Substitutions in a minibinder against a Streptomyces nuclear transport factor 2 family protein

The starting design is a 92-residue minibinder that finds no dependable position on its target, a nuclear transport factor 2 family protein from an unclassified Streptomyces. All structures and binding effects here are computed, not measured.

Target: MHRDRRAALDTVADAFGRAWTDGAWDAYFALYADDFVFEFPSPPLTGRWTGREAVEHRDRWRAMFEAGRLTTTGEDLRLYDGSWVVTCNHGEGVLRGKPYKGLLTSVFHRIDERGRIVEYREFLGGLTKPV

Starting binder: MKKFTFGQLDIEKLMNLMIDLINILFYLKNKDDDDDHKPEIKKEHLKDFDKEELKEVKKIIKEFSKFYKKNVIKDDDIEKKLLERLDDVLKQ

Here is the predicted structure of the unmutated complex.
Amino acid sequence: MHRDRRAALDTVADAFGRAWTDGAWDAYFALYADDFVFEFPSPPLTGRWTGREAVEHRDRWRAMFEAGRLTTTGEDLRLYDGSWVVTCNHGEGVLRGKPYKGLLTSVFHRIDERGRIVEYREFLGGLTKPV
Amino acid sequence: MKKFTFGQLDIEKLMNLMIDLINILFYLKNKDDDDDHKPEIKKEHLKDFDKEELKEVKKIIKEFSKFYKKNVIKDDDIEKKLLERLDDVLKQ
Repeated sequence: MHRDRRAALDTVADAFGRAWTDGAWDAYFALYADDFVFEFPSPPLTGRWTGREAVEHRDRWRAMFEAGRLTTTGEDLRLYDGSWVVTCNHGEGVLRGKPYKGLLTSVFHRIDERGRIVEYREFLGGLTKPV
Repeated sequence: MKKFTFGQLDIEKLMNLMIDLINILFYLKNKDDDDDHKPEIKKEHLKDFDKEELKEVKKIIKEFSKFYKKNVIKDDDIEKKLLERLDDVLKQ
């Protein structure tokens, strides 16, 4: 792993953490490239979006956090592979009208050569049906 | 928080493994005693893993188990249960 790449990956993961800890969403969103993939590959929020749709779904995702429907309370693990950083997080939320105190997530960020986020993928554990 | 580099798995293999592990950990944390639907590591997610990649899977399971044991999962045998699920899928 190149040292400059590792630092860029840590910048992304740290900004993600400050977005849900401190509400610093604008700083986190500023790290995104103009074109990016925004994806939830598995239930309950299954979808893959690019272009304008990716921006719209990312904004909707932020709104869920700001409304208190999803909360991440801690980052447990950070893994690196090439241009990817993966965070495993715990939190809570309200999904299909039920509160959950034990949400576990796996969030994948990929960066380009300039350190910009070009891909976001998130898996929410334990939920097998669409929301 | 612990930081790891797992260079033996490409990203799609890592993603498939993480889906299965997170589902199993969620089940163990939130399981209903009457729930008959137990999540497993899927055979198709491991079918193309070589010997070194399987070593990486065991390492990931051990590190996951260390972290989640402290986070109020009711099951004291998380590592054992995850490794048993791995062994079961590999024997098929």

Each candidate is made from the best design so far, called the reference, and compared with it.

The first candidate has lysine in place of Met15, in the binder's first helix, and is predicted to bind worse. A hydrophobic side chain becomes a charged one, but neither version docks convincingly, so contacts cannot explain the result. Met15 stays.

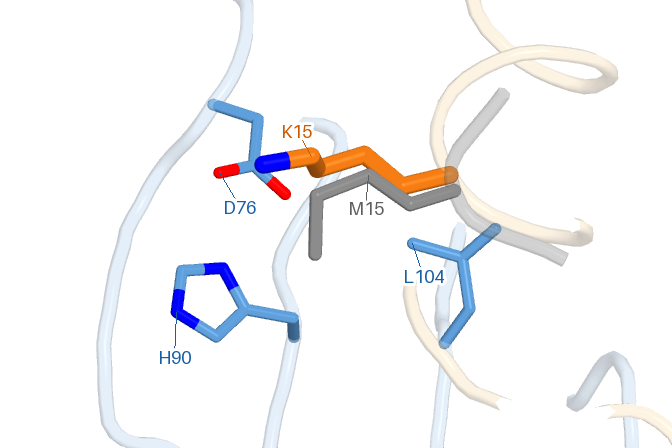
Lysine (orange) in place of Met15 (gray), with the old binder overlaid on the new pose and target Asp76, His90 and Leu104 in blue. The close-ups each come from a single predicted structure, whose polar contacts are dashed; the discussion ignores those that don't recur across predictions.

Tryptophan in place of Phe67, in the second helix, is computed to be highly favorable. The binder now has a well-defined pose, with Trp67 lying against target Leu77, Cys88, Asn89 and Leu104 and hydrogen bonding to the backbone of Glu75. The indole offers a broader surface than phenylalanine and an NH donor, which together probably anchor the helix. This becomes the reference.

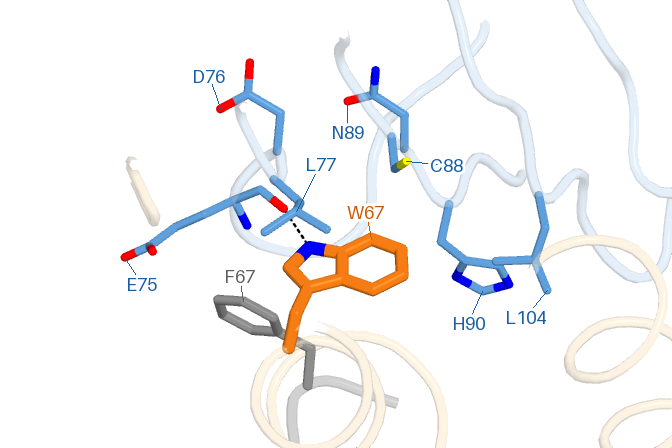
Tryptophan in place of Phe67, with target Glu75, Leu77, Cys88 and Leu104.

With leucine in place of Met18, the binder is predicted to bind much worse. Met18 reaches from the first helix to target Leu79 and Phe108, whereas the leucine version has no reliable pose. Both are hydrophobic, so methionine's length and unbranched shape may be what matters. Met18 is kept.

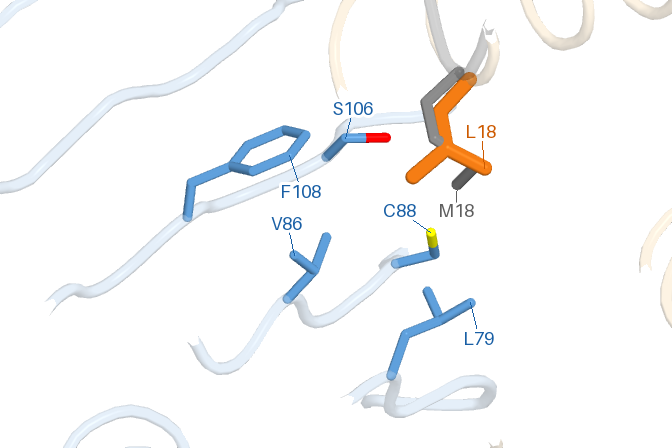
Leucine in place of Met18, with target Leu79 and Phe108.

Tyrosine in place of Phe4, on the binder's short strand, is expected to help. Both residues pair through their backbone with target Arg78 and Tyr80 and touch Leu79. Tyrosine gives up contact with target Leu77, while binder Ile22 picks up target Gly125. The new hydroxyl has no evident partner, leaving the gain unexplained. Tyr4 joins the reference.

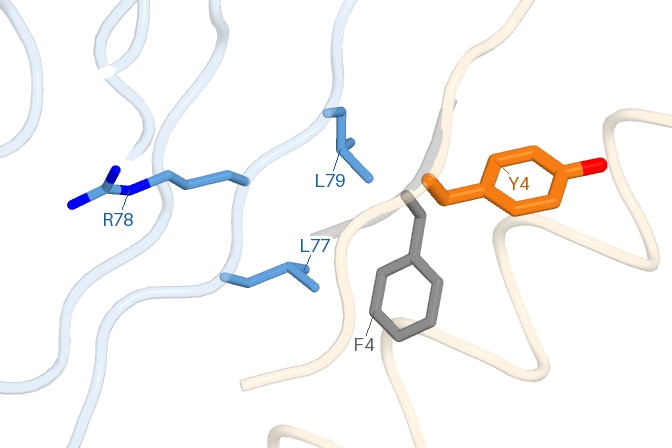
Tyrosine in place of Phe4, with target Leu77, Arg78 and Leu79.

Phenylalanine in place of Leu14, in the first helix, is computed to be strongly unfavorable. Leucine only grazes target Val86 and Phe108, while the ring presses on both and on Leu79. Binder Ile22 meanwhile loses target Ser106, suggesting that the added bulk shifts the helix. Leu14 remains.

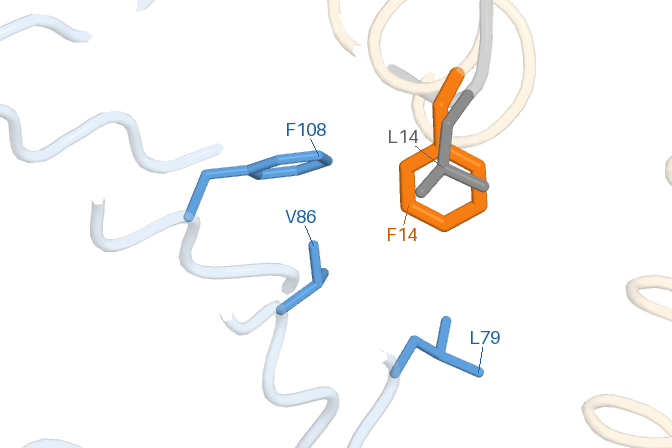
Phenylalanine in place of Leu14, with target Leu79, Val86 and Phe108.

The candidate with glutamine in place of Phe26, farther along that helix, is predicted to bind better. Phenylalanine rests on target Tyr100, Gly125 and Gly126. Glutamine keeps the glycines, adds Leu103 and Leu104, and hydrogen bonds to the backbone of Gly102 and Leu104. Binder Lys29 also bonds to target Gly102, although Tyr4 loses its pairing with target Arg78. Exposed backbone plausibly suits an amide better than a nonpolar ring. Gln26 is carried forward.

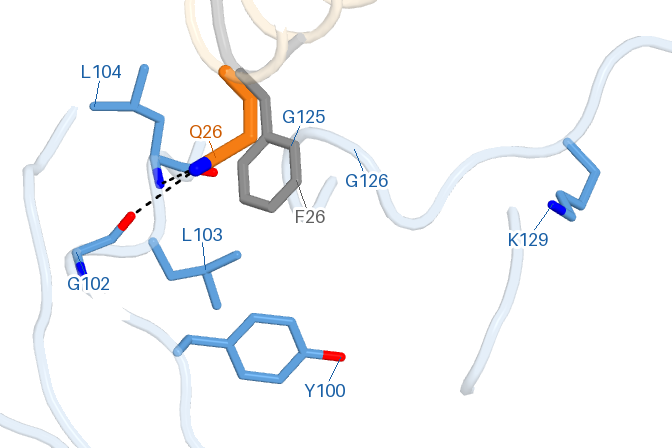
Glutamine in place of Phe26, with target Tyr100, Gly102, Leu104 and Gly125.

Asparagine in place of Trp67 is expected to hurt badly. The short side chain merely brushes target Asp76 and Leu77, giving up the bond to Glu75 and the packing on Cys88, Asn89 and Leu104. Asparagine can donate hydrogen bonds too, so the second helix seems to need tryptophan's reach and surface as well. Trp67 stays.

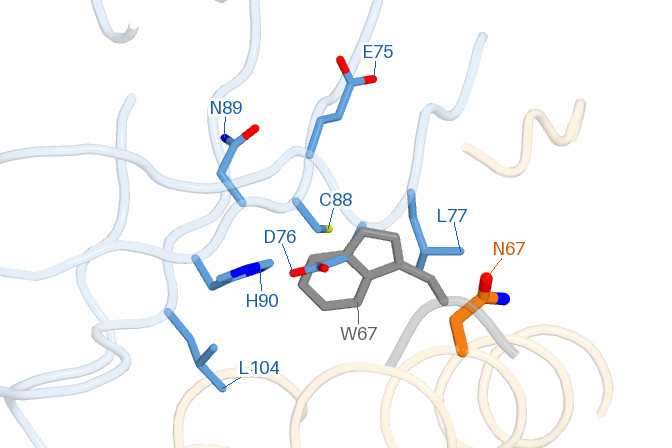
Asparagine in place of Trp67, with target Glu75, Asp76, Leu77 and Cys88.

Glutamine in place of Tyr4 is computed to be about neutral. In the current reference, tyrosine only skims target Arg78 and Tyr80; glutamine touches Leu79 and makes a backbone bond with Tyr80. Strand pairing uses main-chain atoms, which may be why the ring is dispensable here. The reference keeps Tyr4.

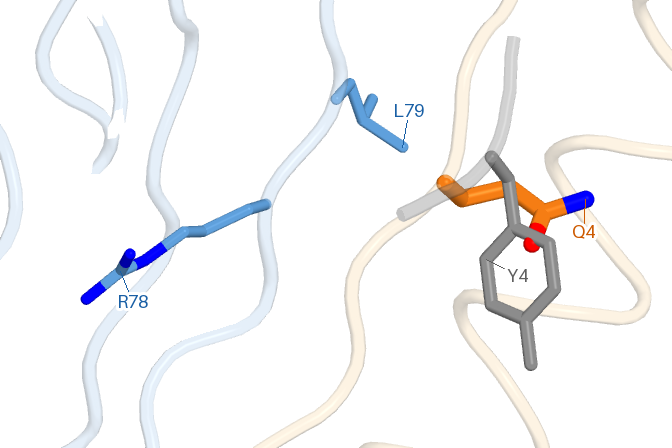
Glutamine in place of Tyr4, with target Arg78 and Leu79.

Putting tryptophan in place of Val72, in the second helix, is computed to be unfavorable. Valine sits against target His90 and Leu104. Tryptophan packs on and hydrogen bonds to His90 but leaves Leu104, and binder Lys29 loses target His90 and Lys101. The large ring may crowd out its neighbor, at a cost that new strand pairing elsewhere does not repay. Val72 is retained.

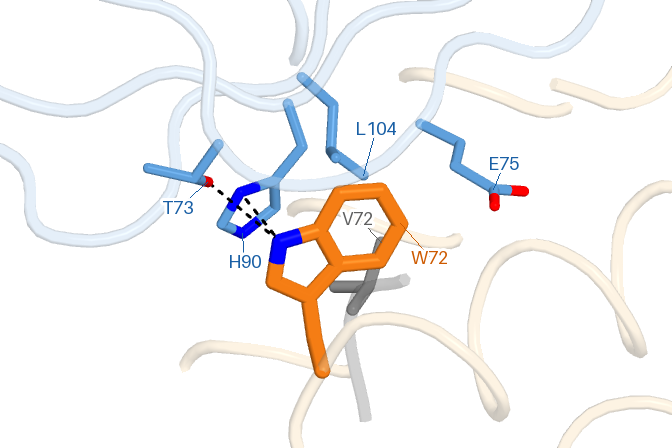
Tryptophan in place of Val72, with target His90 and Leu104.

Alanine in place of Leu25, in the first helix, is expected to help. Neither side chain does more than graze target Leu104. Elsewhere, binder Tyr4 regains its pairing with target Arg78 and binder Phe6 meets target Tyr80, while binder Met18, Gln26 and Lys29 each lose a contact. A smaller, helix-favoring residue may let the binder settle differently, though the contacts give no clear cause. Ala25 enters the reference.

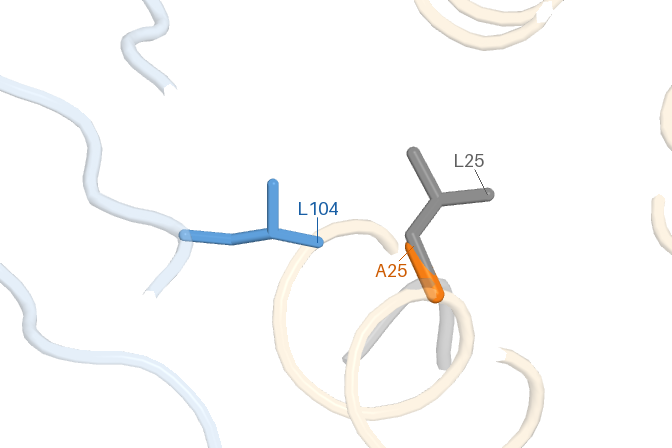
Alanine in place of Leu25, with target Leu104.

With tryptophan in place of Phe6, in the loop after the strand, predicted binding is essentially unchanged. Both residues make a backbone bond with target Tyr80 and lie against Tyr80 and Asp81. Contact with target Leu79 passes from this position to binder Met18, so the bigger ring appears to add nothing. The substitution is not adopted.

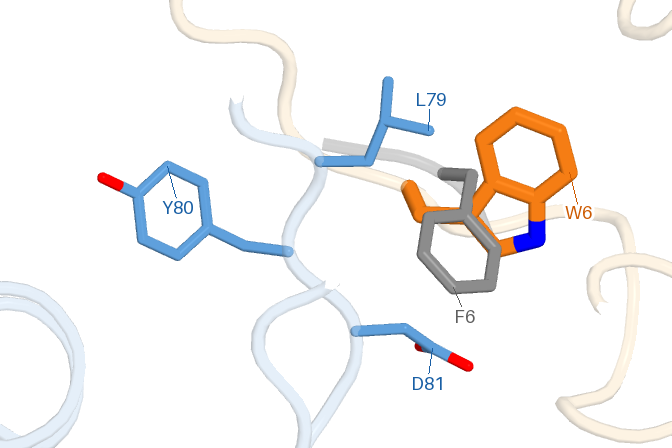
Tryptophan in place of Phe6, with target Leu79, Tyr80 and Asp81.

Methionine in place of Ile11, early in the first helix, gives a design predicted to bind worse. It retains isoleucine's packing on target Trp84 and Phe108 and adds a backbone hydrogen bond to Asp81. The contacts do not explain the loss, though a compact, branched side chain may fit these rings better. Ile11 stays.

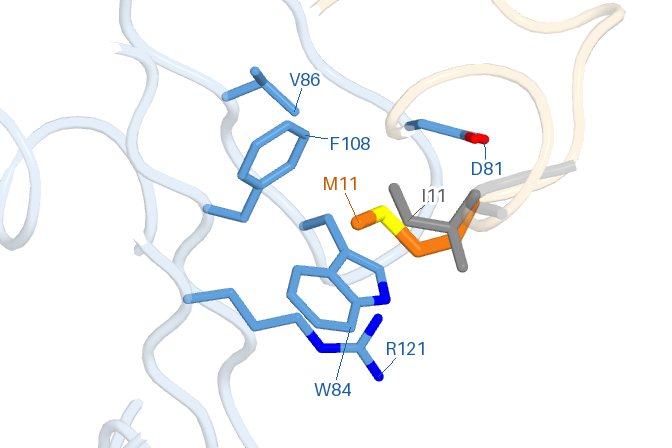
Methionine in place of Ile11, with target Asp81, Trp84 and Phe108.

Glutamate in place of Ile22, midway along that helix, is expected to hurt. Isoleucine covers target Leu104 and Ser106; glutamate shifts to Thr105 and Ser106, hydrogen bonding to the serine's side chain and backbone. Those bonds probably cannot offset stripping water from a charge and losing the hydrophobic contact with Leu104. Ile22 is kept.

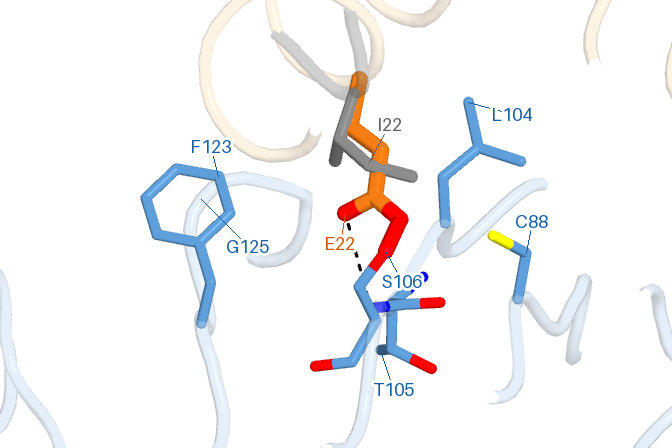
Glutamate in place of Ile22, with target Leu104, Thr105 and Ser106.

Tryptophan in place of Ile11 is predicted to bind far worse. It still meets target Trp84 and Phe108, extends to Arg121 and makes a backbone bond to Asp81, but binder Phe6 loses its packing on target Tyr80 and Asp81. Together with the methionine result, this suggests limited room, with the bulkier replacement costing more. The reference is unchanged.

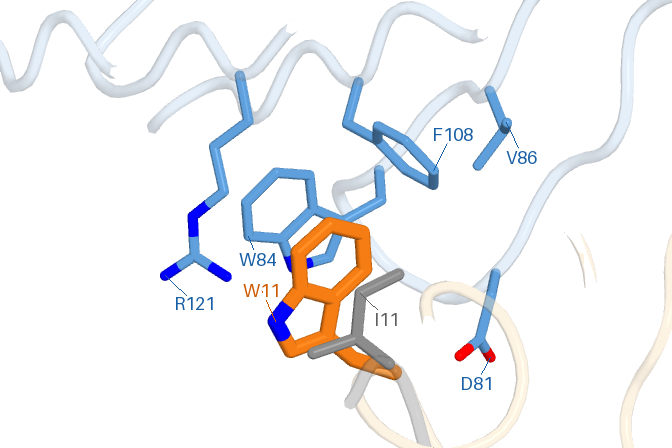
Tryptophan in place of Ile11, with target Trp84, Phe108 and Arg121.

Valine in place of Phe6 together with glutamate in place of Lys70 is computed to be favorable. Val6 keeps the backbone bond to target Tyr80 and the packing on Tyr80 and Asp81, while binder Met18 takes over target Leu79. In the second helix, Lys70's salt bridge with target Glu75 disappears, and Glu70 finds no lasting partner. Neither substitution is tested alone, so neither can be credited. Both are carried forward.

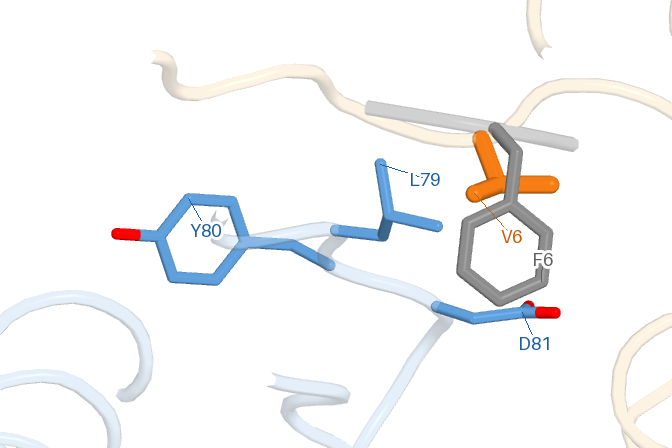
Valine in place of Phe6, with target Leu79, Tyr80 and Asp81.

Lysine in place of Met1, at the binder's N-terminus, is computed to make little difference. Methionine lies on target Arg78 and bonds through its backbone to Glu75, whereas lysine only just reaches Glu75. These terminal contacts apparently count for little. Met1 remains.

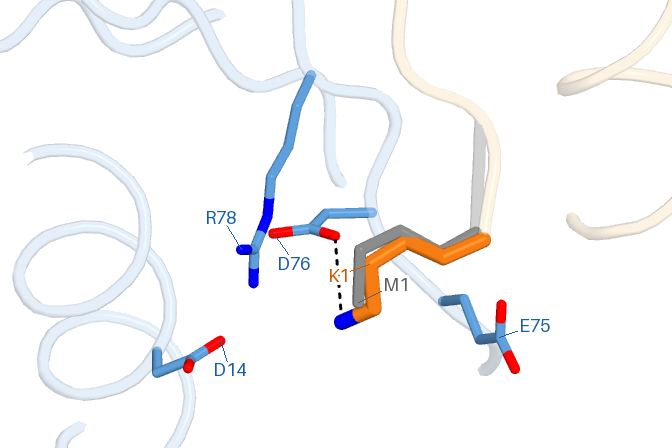
Lysine in place of Met1, with target Glu75 and Arg78.

The best design carries Tyr4, Val6, Ala25, Gln26, Trp67 and Glu70. It has a confidently modelled interface and is predicted to bind far better than the start.

Final binder: MKKYTVGQLDIEKLMNLMIDLINIAQYLKNKDDDDDHKPEIKKEHLKDFDKEELKEVKKIIKEFSKWYKENVIKDDDIEKKLLERLDDVLKQ

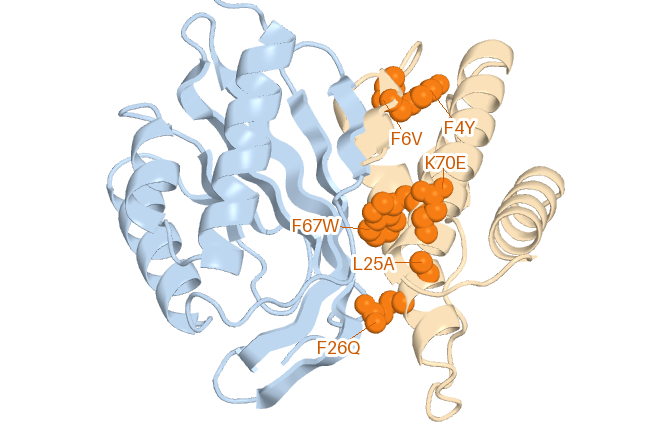
The final complex, with the target pale blue, the binder pale orange and the substituted side chains as orange spheres.

For this target, the predictions favor a binder that covers its hydrophobic strand surface and hydrogen bonds to its exposed backbone. They most clearly favor tryptophan at binder position 67, over target Leu77, Cys88 and Leu104 and within reach of the Glu75 backbone, and methionine at 18, against target Leu79 and Phe108. Moderately sized hydrophobic side chains suit binder positions 11, 14, 22 and 72, glutamine suits 26 beside the target's Gly102 and Leu104 backbone, and alanine is preferred to leucine at 25. Binder residues 2, 4 and 6 pair with the backbone of target Arg78 and Tyr80, with some freedom of side chain at 4 and 6.

The predictions argue against large aromatics at binder positions 11, 14 and 72, a negative charge at 22, leucine at 18 and a short polar residue at 67, even when the substitution brings new contacts.